Researcher: Which surface of the target does the binder cover? The target is a DUF2218 domain-containing protein from Rhizobiaceae, and the binder is a nanobody.

Modeller: It covers a face built from strands and nearby loops. Greasy leucines and a phenylalanine lie among histidines, a lysine and several acids, so both oily and polar side chains can find partners. Everything here, the structures as well as the binding outcomes, comes from a structure prediction model and not from any assay.

Researcher: These are the starting sequences, each numbered straight along its chain, so nanobody numbers may differ from the usual antibody schemes.

Target: MREGATLFLTENGGKYLLQLCKHFAHKIAVEQVDDCAELRFSCGTGYLKSAPDGLHIRVVSADDADLAKTKHVIEGHLLRFAFRENAGPLHWTDF
Starting binder: EVQLVESGGGLVQPGGSLRLSCAASGYTFSLLSMGWYRQAPGKGREFVAAIDVGGNTRYADSVKGRFTISRDNSKNTVYLQMNSLRAEDTAVYYCAATSVYNIDEEYWGQGTQVTVSS

Predicted starting complex, target first:
């Protein structure tokens, strides 16, 4: 199993967590409880947590190729939702 | 376990400056997202600034342009440079860390007092 993590610094972490959950709810298994969410894609699972500093994201996949896909699907939608913040690419740390 | 020790607090006049430091131990510092929070008497703890592992920063609106967060991974230390201090900045300032491995793991320092008074 391969893992990666990132933090999107934003005051709107809770808002984006809910937007991601709502967007994917018709497409994948989504579980959302309090400030946490789990998004289960075919390529991997995203674990989201909103906090005062921003939106914390951890991804887990079977291999590096699927890990990259899982990062891309989450990051791409997040940055689209956060268009007005002019955020650049997220900095991912892999394990 | 991560341990965080703040220093650099004190008494300062309005318009003055202070630099807070937070030394971290017990973990690989380059894998910690770091932040500063503060709590004034009778109020809840509020976000001040954060710096992620890649060096990106975010500030609360109330401190933007006056405070600067930075990190020195060679010294396992995060800093908060506080300029143009105001009476409303008076609070206990806390250093916080979150591990990139386990986003539920959150570590806090004991706090350092900052008092801005004439």
């Amino acid at each position: 199993m391969r893992e990666g993590a990132t933090l999107f610094l934003t005051e709107n972490g809770g808002k984006y967590l809910l937007q991601l959950c709502k967007h994917f709810a018709h497409k994948i298994a989504v579980e959302q409880v309090d400030d946490c969410a789990e998004l289960r894609f075919s390529c991997g699972t995203g674990y989201l947590k909103s906090a005062p500093d921003g939106l914390h994201i951890r991804v887990v996949s079977a291999d590096d190729a699927d890990l990259a896909k899982t990062k891309h699907v989450i990051e791409g939608h997040l940055l689209r939702f956060a268009f007005r913040e002019n955020a650049g690419p997220l900095h991912w740390t892999d394990f | 376990e991560v341990q965080l020790v703040e220093s650099g607090g004190g008494l300062v006049q309005p318009g003055g400056s202070l630099r807070l430091s937070c030394a971290a131990s017990g973990y690989t510092f380059s894998l910690l997202s770091m932040g500063w929070y503060r709590q004034a008497p009778g109020k809840g703890r509020e976000f001040v600034a954060a710096i992620d592992v890649g060096g990106n920063t975010r500030y609360a609106d109330s401190v933007k342009g006056r405070f600067t967060i930075s990190r020195d991974n060679s010294k396992n230390t995060v800093y908060l440079q506080m300029n143009s201090l105001r009476a409303e900045d008076t609070a206990v300032y806390y250093c916080a860390a979150t591990s990139v491995y386990n986003i539920d793991e959150e570590y806090w320092g004991q706090g350092t007092q900052v008092t801005v008074s004439s």

Modeller: In the starting model, binder framework residues Y37 and F47 rest on target P52, and F47 also reaches target D53. In CDR2, binder R58 holds the loop around target T10. CDR3 covers target H56 and F95. One blemish is binder D61, which sits near target E11, another negative charge.

Researcher: Take V100I/Y101F first. Both residues are in CDR3 and touch target F95. I'm tempted to drop this mutant from the panel. Would that mean missing a better binder?

Modeller: No, drop it; predicted binding declines, and the starting design stays the best so far. Neither new side chain is placed with confidence. Both changes keep the site greasy, so the contacts don't explain the loss, and the pair can't be split here.

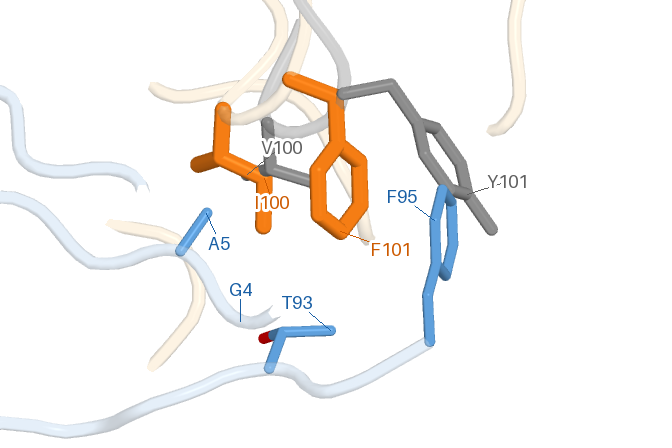
Close-up of V100I/Y101F near target G4, A5, T93 and F95, with the old side chains in gray, the new ones in orange and the target's residues in blue. Only one of the repeated predictions is pictured each time, with dashes for its possible hydrogen bonds; the discussion ignores those that don't recur across predictions.

Researcher: Next is R58K/T98V. Binder R58, in CDR2, packs on target L9, T10, E11 and D53, and its side chain hydrogen-bonds to the backbone of T10, P52 and D53. T98, in CDR3, packs on target H56. Would the mutant bind better or worse?

Modeller: Worse, by prediction, so neither change is kept. The model gives no reliable position for K58 or V98. Lysine keeps the positive charge but has fewer groups for hydrogen bonding, which may matter here. T98V could also contribute.

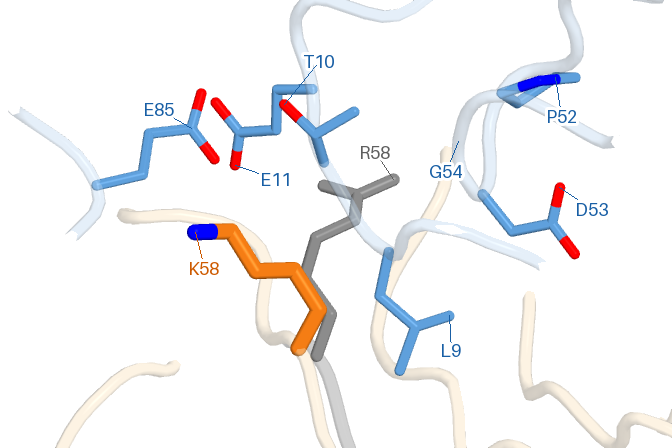
Close-up of R58K with target L9, T10, E11, P52, D53, G54 and E85.

Researcher: Then try R58K alone, against the same arginine contacts. Is binding to the target tightened or loosened?

Modeller: Loosened, by the look of the prediction, and the starting design still leads. K58 again has no dependable placement. With T98 untouched, the loss belongs to R58K itself, probably because lysine can't replace arginine's several hydrogen bonds.

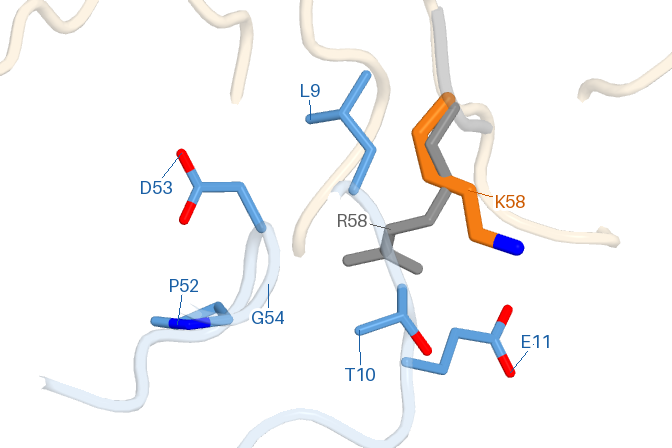
Close-up of R58K with target L9, T10, E11, P52, D53 and G54.

Researcher: What about D104N? D104 is in CDR3 and only grazes target K49. Is complex formation favoured or disfavoured?

Modeller: Favoured, according to the model; D104N becomes the best design so far. N104 makes light contact with target C36 as well as K49. The gain is surprising, since aspartate's charge should suit a lysine, and such slight contacts don't explain it.

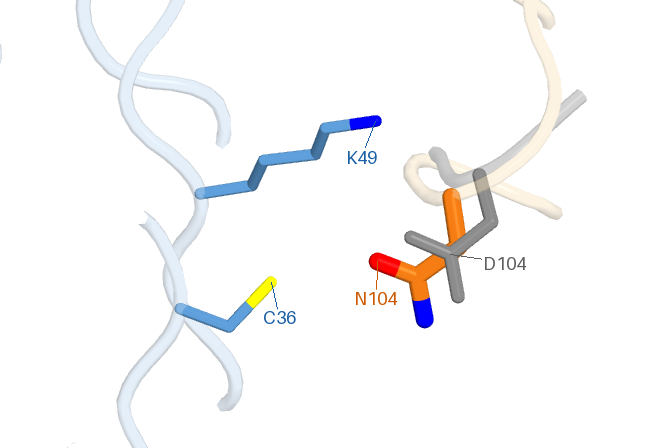
Close-up of D104N with target C36 and K49.

Researcher: On that design, consider R58Y/N104M. R58 still packs on target L9, T10, E11 and D53, with side-chain hydrogen bonds to the backbone of P52 and D53. N104 lightly touches C36 and K49. Should this mutant leave the panel?

Modeller: Yes, leave it out; predicted binding is far worse, and the best design keeps R58 and N104. Neither replacement has a trustworthy pose. Tyrosine loses arginine's charge and much of its hydrogen-bonding capacity, a likely part of the problem, but N104M may share the blame.

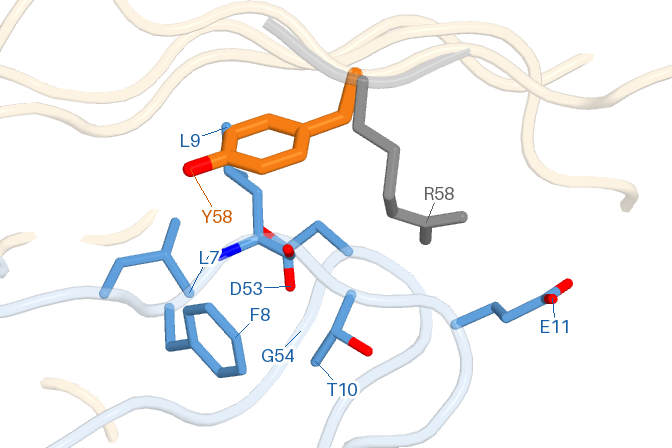
Close-up of R58Y, laid onto the earlier design's pose, with target L7, F8, L9, T10, E11, D53 and G54.

Researcher: Now D52G/Y101F. D52, in CDR2, packs on target L9, while Y101 packs on target E3 and F95. Better or worse?

Modeller: Much worse, the model expects, so both changes are set aside. It can't settle either new residue. Glycine has no side chain to cover L9, which may hurt, but the two changes are not separated.

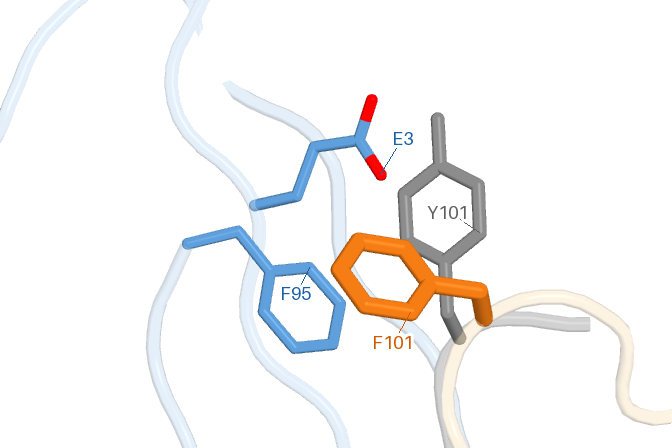
Close-up of Y101F with target E3 and F95.

Researcher: Then Y101F by itself, starting from those same contacts with E3 and F95. Tightened or loosened?

Modeller: Seemingly neither; predicted binding is about the same, and the best design keeps Y101. F101 still packs on target F95 but no longer on E3. The retained aromatic ring probably preserves most of what matters.

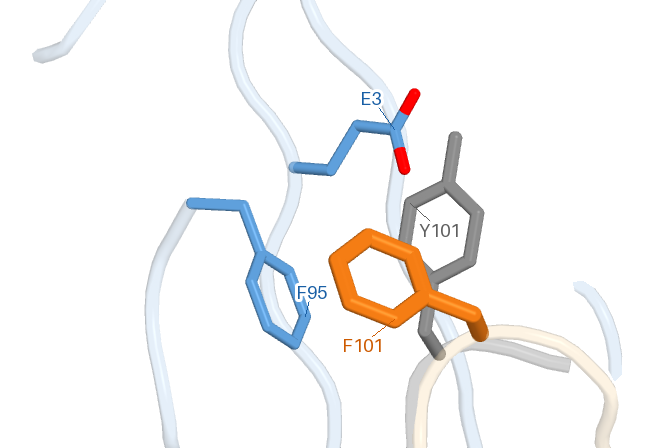
Close-up of Y101F with target E3 and F95.

Researcher: In CDR1, S33 just brushes target L7. Is complex formation favoured or disfavoured by S33V?

Modeller: Strongly disfavoured in the prediction, so S33 stays. V33 has no clear pose. A greasy residue beside a leucine sounds helpful, so the likelier trouble is valine's extra bulk or the loss of serine's polar group.

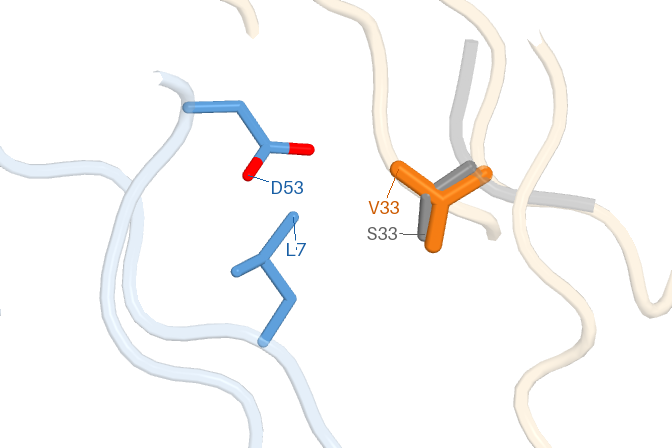
Close-up of S33V with target L7 and D53.

Researcher: I103, in CDR3, packs on target L48, K49 and H56. With a lysine there, would I103E be worth keeping in the panel?

Modeller: No; predicted binding falls far, and the best design keeps I103. E103 isn't confidently placed. Its charge could in principle attract K49, but putting that charge against L48 is a plausible cost.

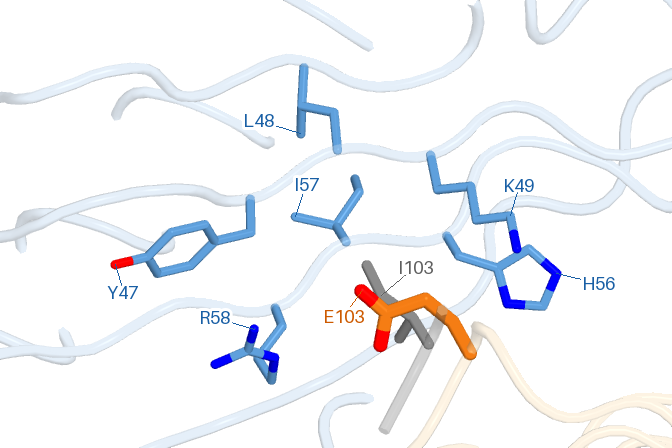
Close-up of I103E with target Y47, L48, K49, H56, I57 and R58.

Researcher: What of D52T/V100I? D52 packs on target L9, and V100 packs on T93 and F95. Would the mutant bind better or worse?

Modeller: Better, as modelled, and both changes are carried forward. T52 packs on target L7 as well as L9, while I100 keeps V100's contacts. Removing a negative charge beside leucines may help, though the pair was changed together and the credit stays shared.

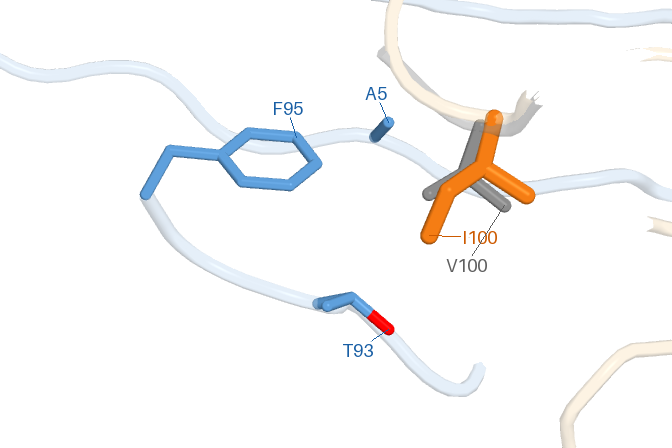
Close-up of V100I with target A5, T93 and F95.

Researcher: Build on that with S33Y/T52M. S33 still brushes target L7, and T52 packs on L7 and L9. Is binding tightened or loosened?

Modeller: Loosened severely, by prediction; S33 and T52 remain. Neither new side chain settles into a convincing position. Both are larger than the residues they replace, so crowding is a reasonable guess, but its source can't be assigned.

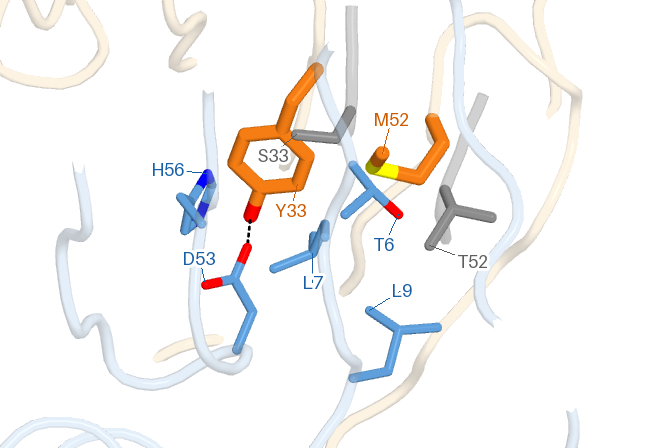
Close-up of S33Y/T52M with target T6, L7, L9, D53 and H56.

Researcher: G54, in CDR2, has no steady contact with the target. Does G54D favour or disfavour complex formation?

Modeller: It favours it, the model suggests, and G54D joins the best design so far. D54 now packs on target H91. An acid beside a histidine is a sensible polar match, and more so if the histidine carries a positive charge.

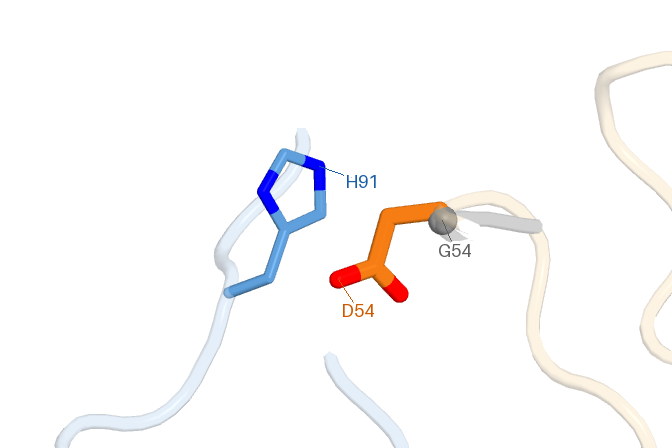
Close-up of G54D with target H91.

Researcher: In this design S33 lightly touches target L7, D53 and H56. I'm tempted to drop S33F. Would that mean missing a better binder?

Modeller: No, drop it; predicted binding is far worse, and S33 stays. F33 does pack on target T6, L7 and H56, and binder I103 gains contacts with target I57 and R58. But binder D61 again lies close to target E11, like charge near like. Phenylalanine's bulk may disturb the fit despite the added contacts.

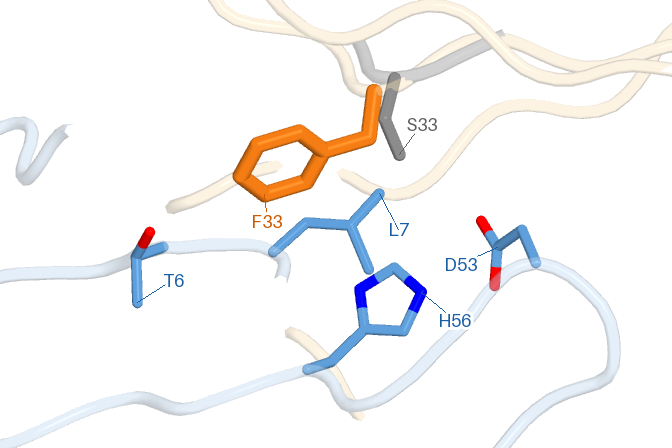
Close-up of S33F with target T6, L7, D53 and H56.

Researcher: How about S33H/R58K? S33 has those same light contacts. Binder R58 packs on target L9, T10 and E11, and its side chain hydrogen-bonds to the backbone of T10, P52 and D53. Better or worse?

Modeller: Far worse, apparently, in the prediction; neither change is adopted. The poses of H33 and K58 are both uncertain. R58K has already looked harmful alone, and histidine adds bulk at 33, but this mutant doesn't divide the loss.

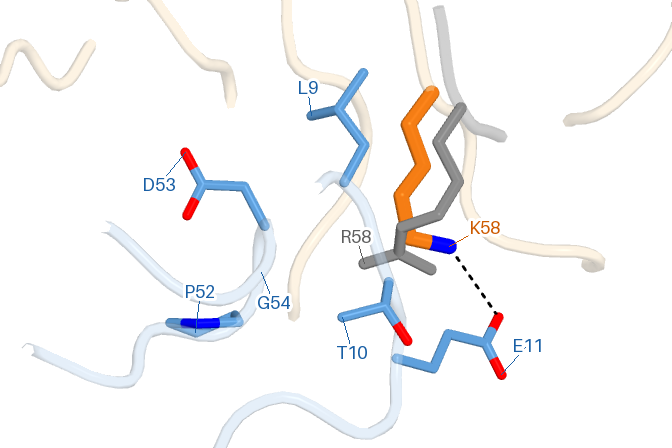
Close-up of R58K with target L9, T10, E11, P52, D53 and G54.

Researcher: Next, N102L/I103L in CDR3. N102 has no steady target contact; I103 packs on target Y47, L48, K49 and H56. Tightened or loosened?

Modeller: Loosened, the model indicates, so N102 and I103 stay. L102 still finds no steady partner. L103 keeps Y47 and H56 and adds target R58, but gives up L48 and K49. That exchange may be unfavourable, though an exposed greasy L102 could matter too.

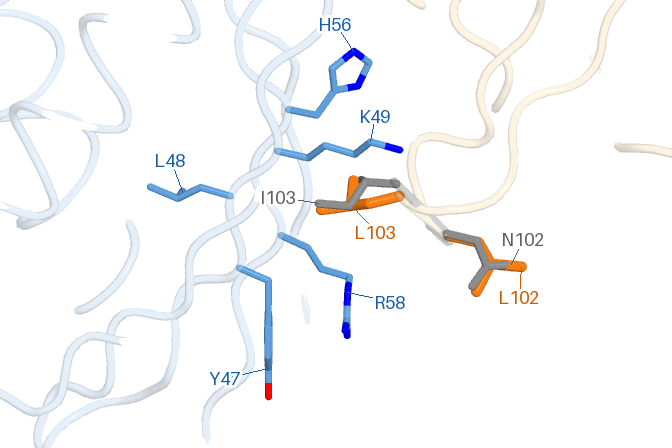
Close-up of N102L/I103L with target Y47, L48, K49, H56 and R58.

Researcher: And L31R/S33A in CDR1? L31 grazes target F95, and S33 touches L7, D53 and H56. Is complex formation favoured or disfavoured?

Modeller: Disfavoured, by prediction, and the best design is unchanged. R31 lightly reaches target T93, D94 and F95, yet its positive charge near D94 brings no overall gain. A33 keeps only L7, so losing serine's polar contacts may contribute.

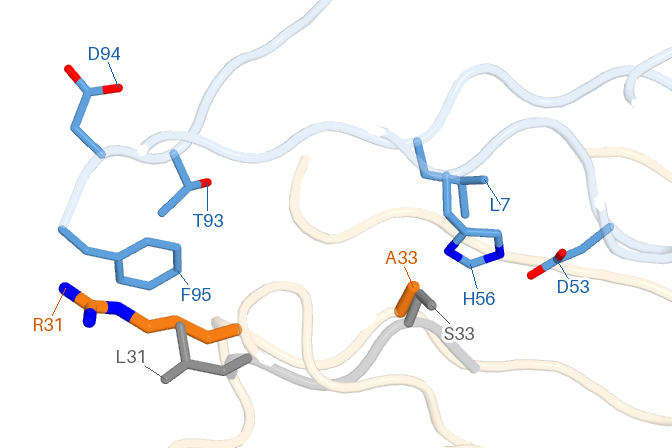
Close-up of L31R/S33A with target L7, D53, H56, T93, D94 and F95.

Researcher: S33A returns in S33A/R58Y. S33 touches target L7, D53 and H56; binder R58 packs on L9, T10 and E11 and bonds through its side chain to the backbone of T10, P52 and D53. Should this one stay in the panel?

Modeller: No; predicted binding drops far, and S33 and R58 are retained. The model commits to no pose for either replacement. Losing arginine's charge and hydrogen bonds is a likely factor, but the share due to S33A remains unknown.

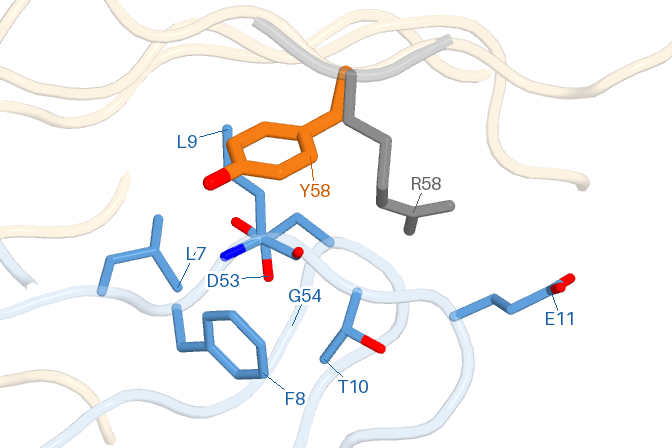
Close-up of R58Y, laid onto the earlier design's pose, with target L7, F8, L9, T10, E11, D53 and G54.

Researcher: Try shrinking position 103 with I103A. I103 packs on target Y47, L48, K49 and H56. Would the mutant bind better or worse?

Modeller: Better, the model predicts, and I103A is carried forward. A103 keeps K49 and H56 but loses Y47 and L48. Nearby, N104 gains a hydrogen bond to target K49, while I100 trades T93 and F95 for T6. The smaller side chain may let CDR3 settle differently.

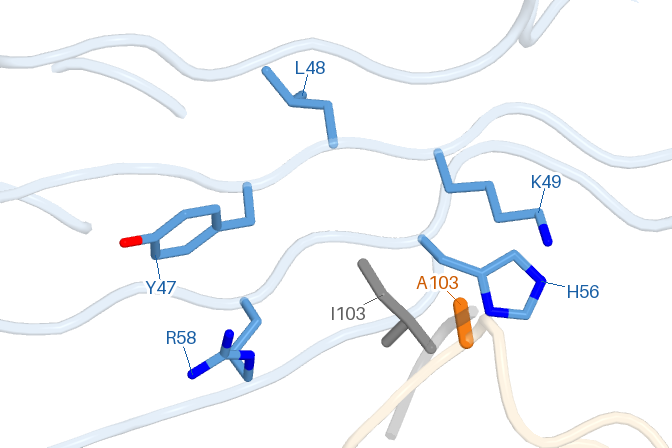
Close-up of I103A with target Y47, L48, K49, H56 and R58.

Researcher: Now S99N/Y101F. S99 has no steady target contact. Y101 packs on target E3 and F95 and hydrogen-bonds to E3. Tightened or loosened?

Modeller: Tightened, by the look of the prediction, and both changes join the best design. N99 still lacks a steady contact. F101 packs on target E3, G4, A5, R58, T93 and F95, and its backbone hydrogen-bonds to target R58. Binder E106 forms a salt bridge with target K49, and I100 swaps T6 for T93. These extra contacts fit the gain, but the pair shares the credit, since Y101F alone was neutral in an earlier design.

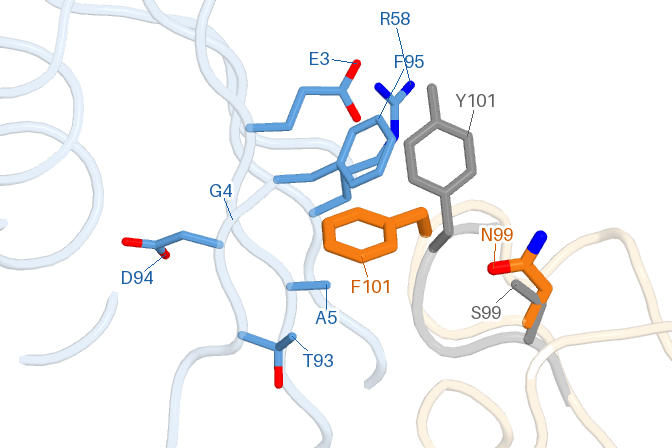
Close-up of S99N/Y101F with target E3, G4, A5, R58, T93, D94 and F95.

Researcher: So which design is best overall?

Modeller: This one, carrying D52T, G54D, S99N, V100I, Y101F, I103A and D104N. It is predicted to bind far better than the start, with a confidently modelled interface.

Best binder: EVQLVESGGGLVQPGGSLRLSCAASGYTFSLLSMGWYRQAPGKGREFVAAITVDGNTRYADSVKGRFTISRDNSKNTVYLQMNSLRAEDTAVYYCAATNIFNANEEYWGQGTQVTVSS

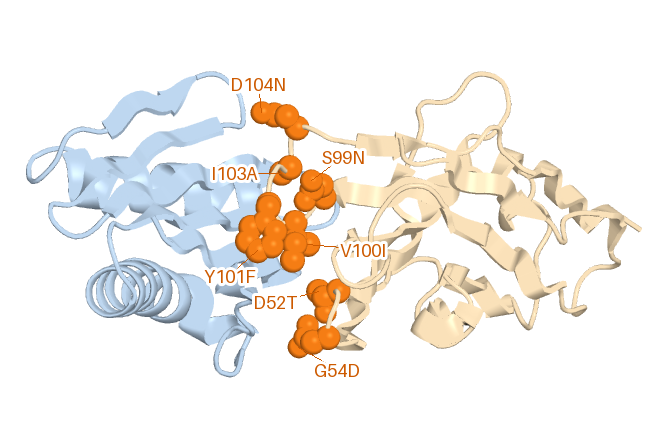
The whole final complex, with the target in pale blue, the binder in pale orange and the side chains that differ from the start as orange spheres.

Researcher: What does this target want from a binder?

Modeller: The predictions favor keeping arginine at binder 58, where its side chain grips the backbone of target T10, P52 and D53. Lysine alone is worse, and tyrosine appears only in losing pairs. Y37 and F47 supply greasy cover over P52, though neither was varied.

At 33, keep serine. Valine and phenylalanine are each far worse alone, tyrosine and histidine fail in pairs, and even small alanine appears only in losing pairs.

At 52, threonine suits the leucines L7 and L9, with its credit shared with V100I. Glycine and methionine occur only in losing pairs. At 54, aspartate offers H91 a polar partner.

In CDR3, the predictions favor an aromatic residue at 101 against F95. Phenylalanine's value depends on its companions, as does isoleucine's at 100. At 103, small alanine is favored over isoleucine; glutamate is strongly disfavored, and leucine lost alongside N102L. Asparagine at 104 is favored and ends up bonded to K49, with E106 giving that lysine an opposite charge.

The broader lesson is to keep the arginine anchor, avoid bulk at 33, and judge CDR3 changes together, because more contacts don't always mean better predicted binding.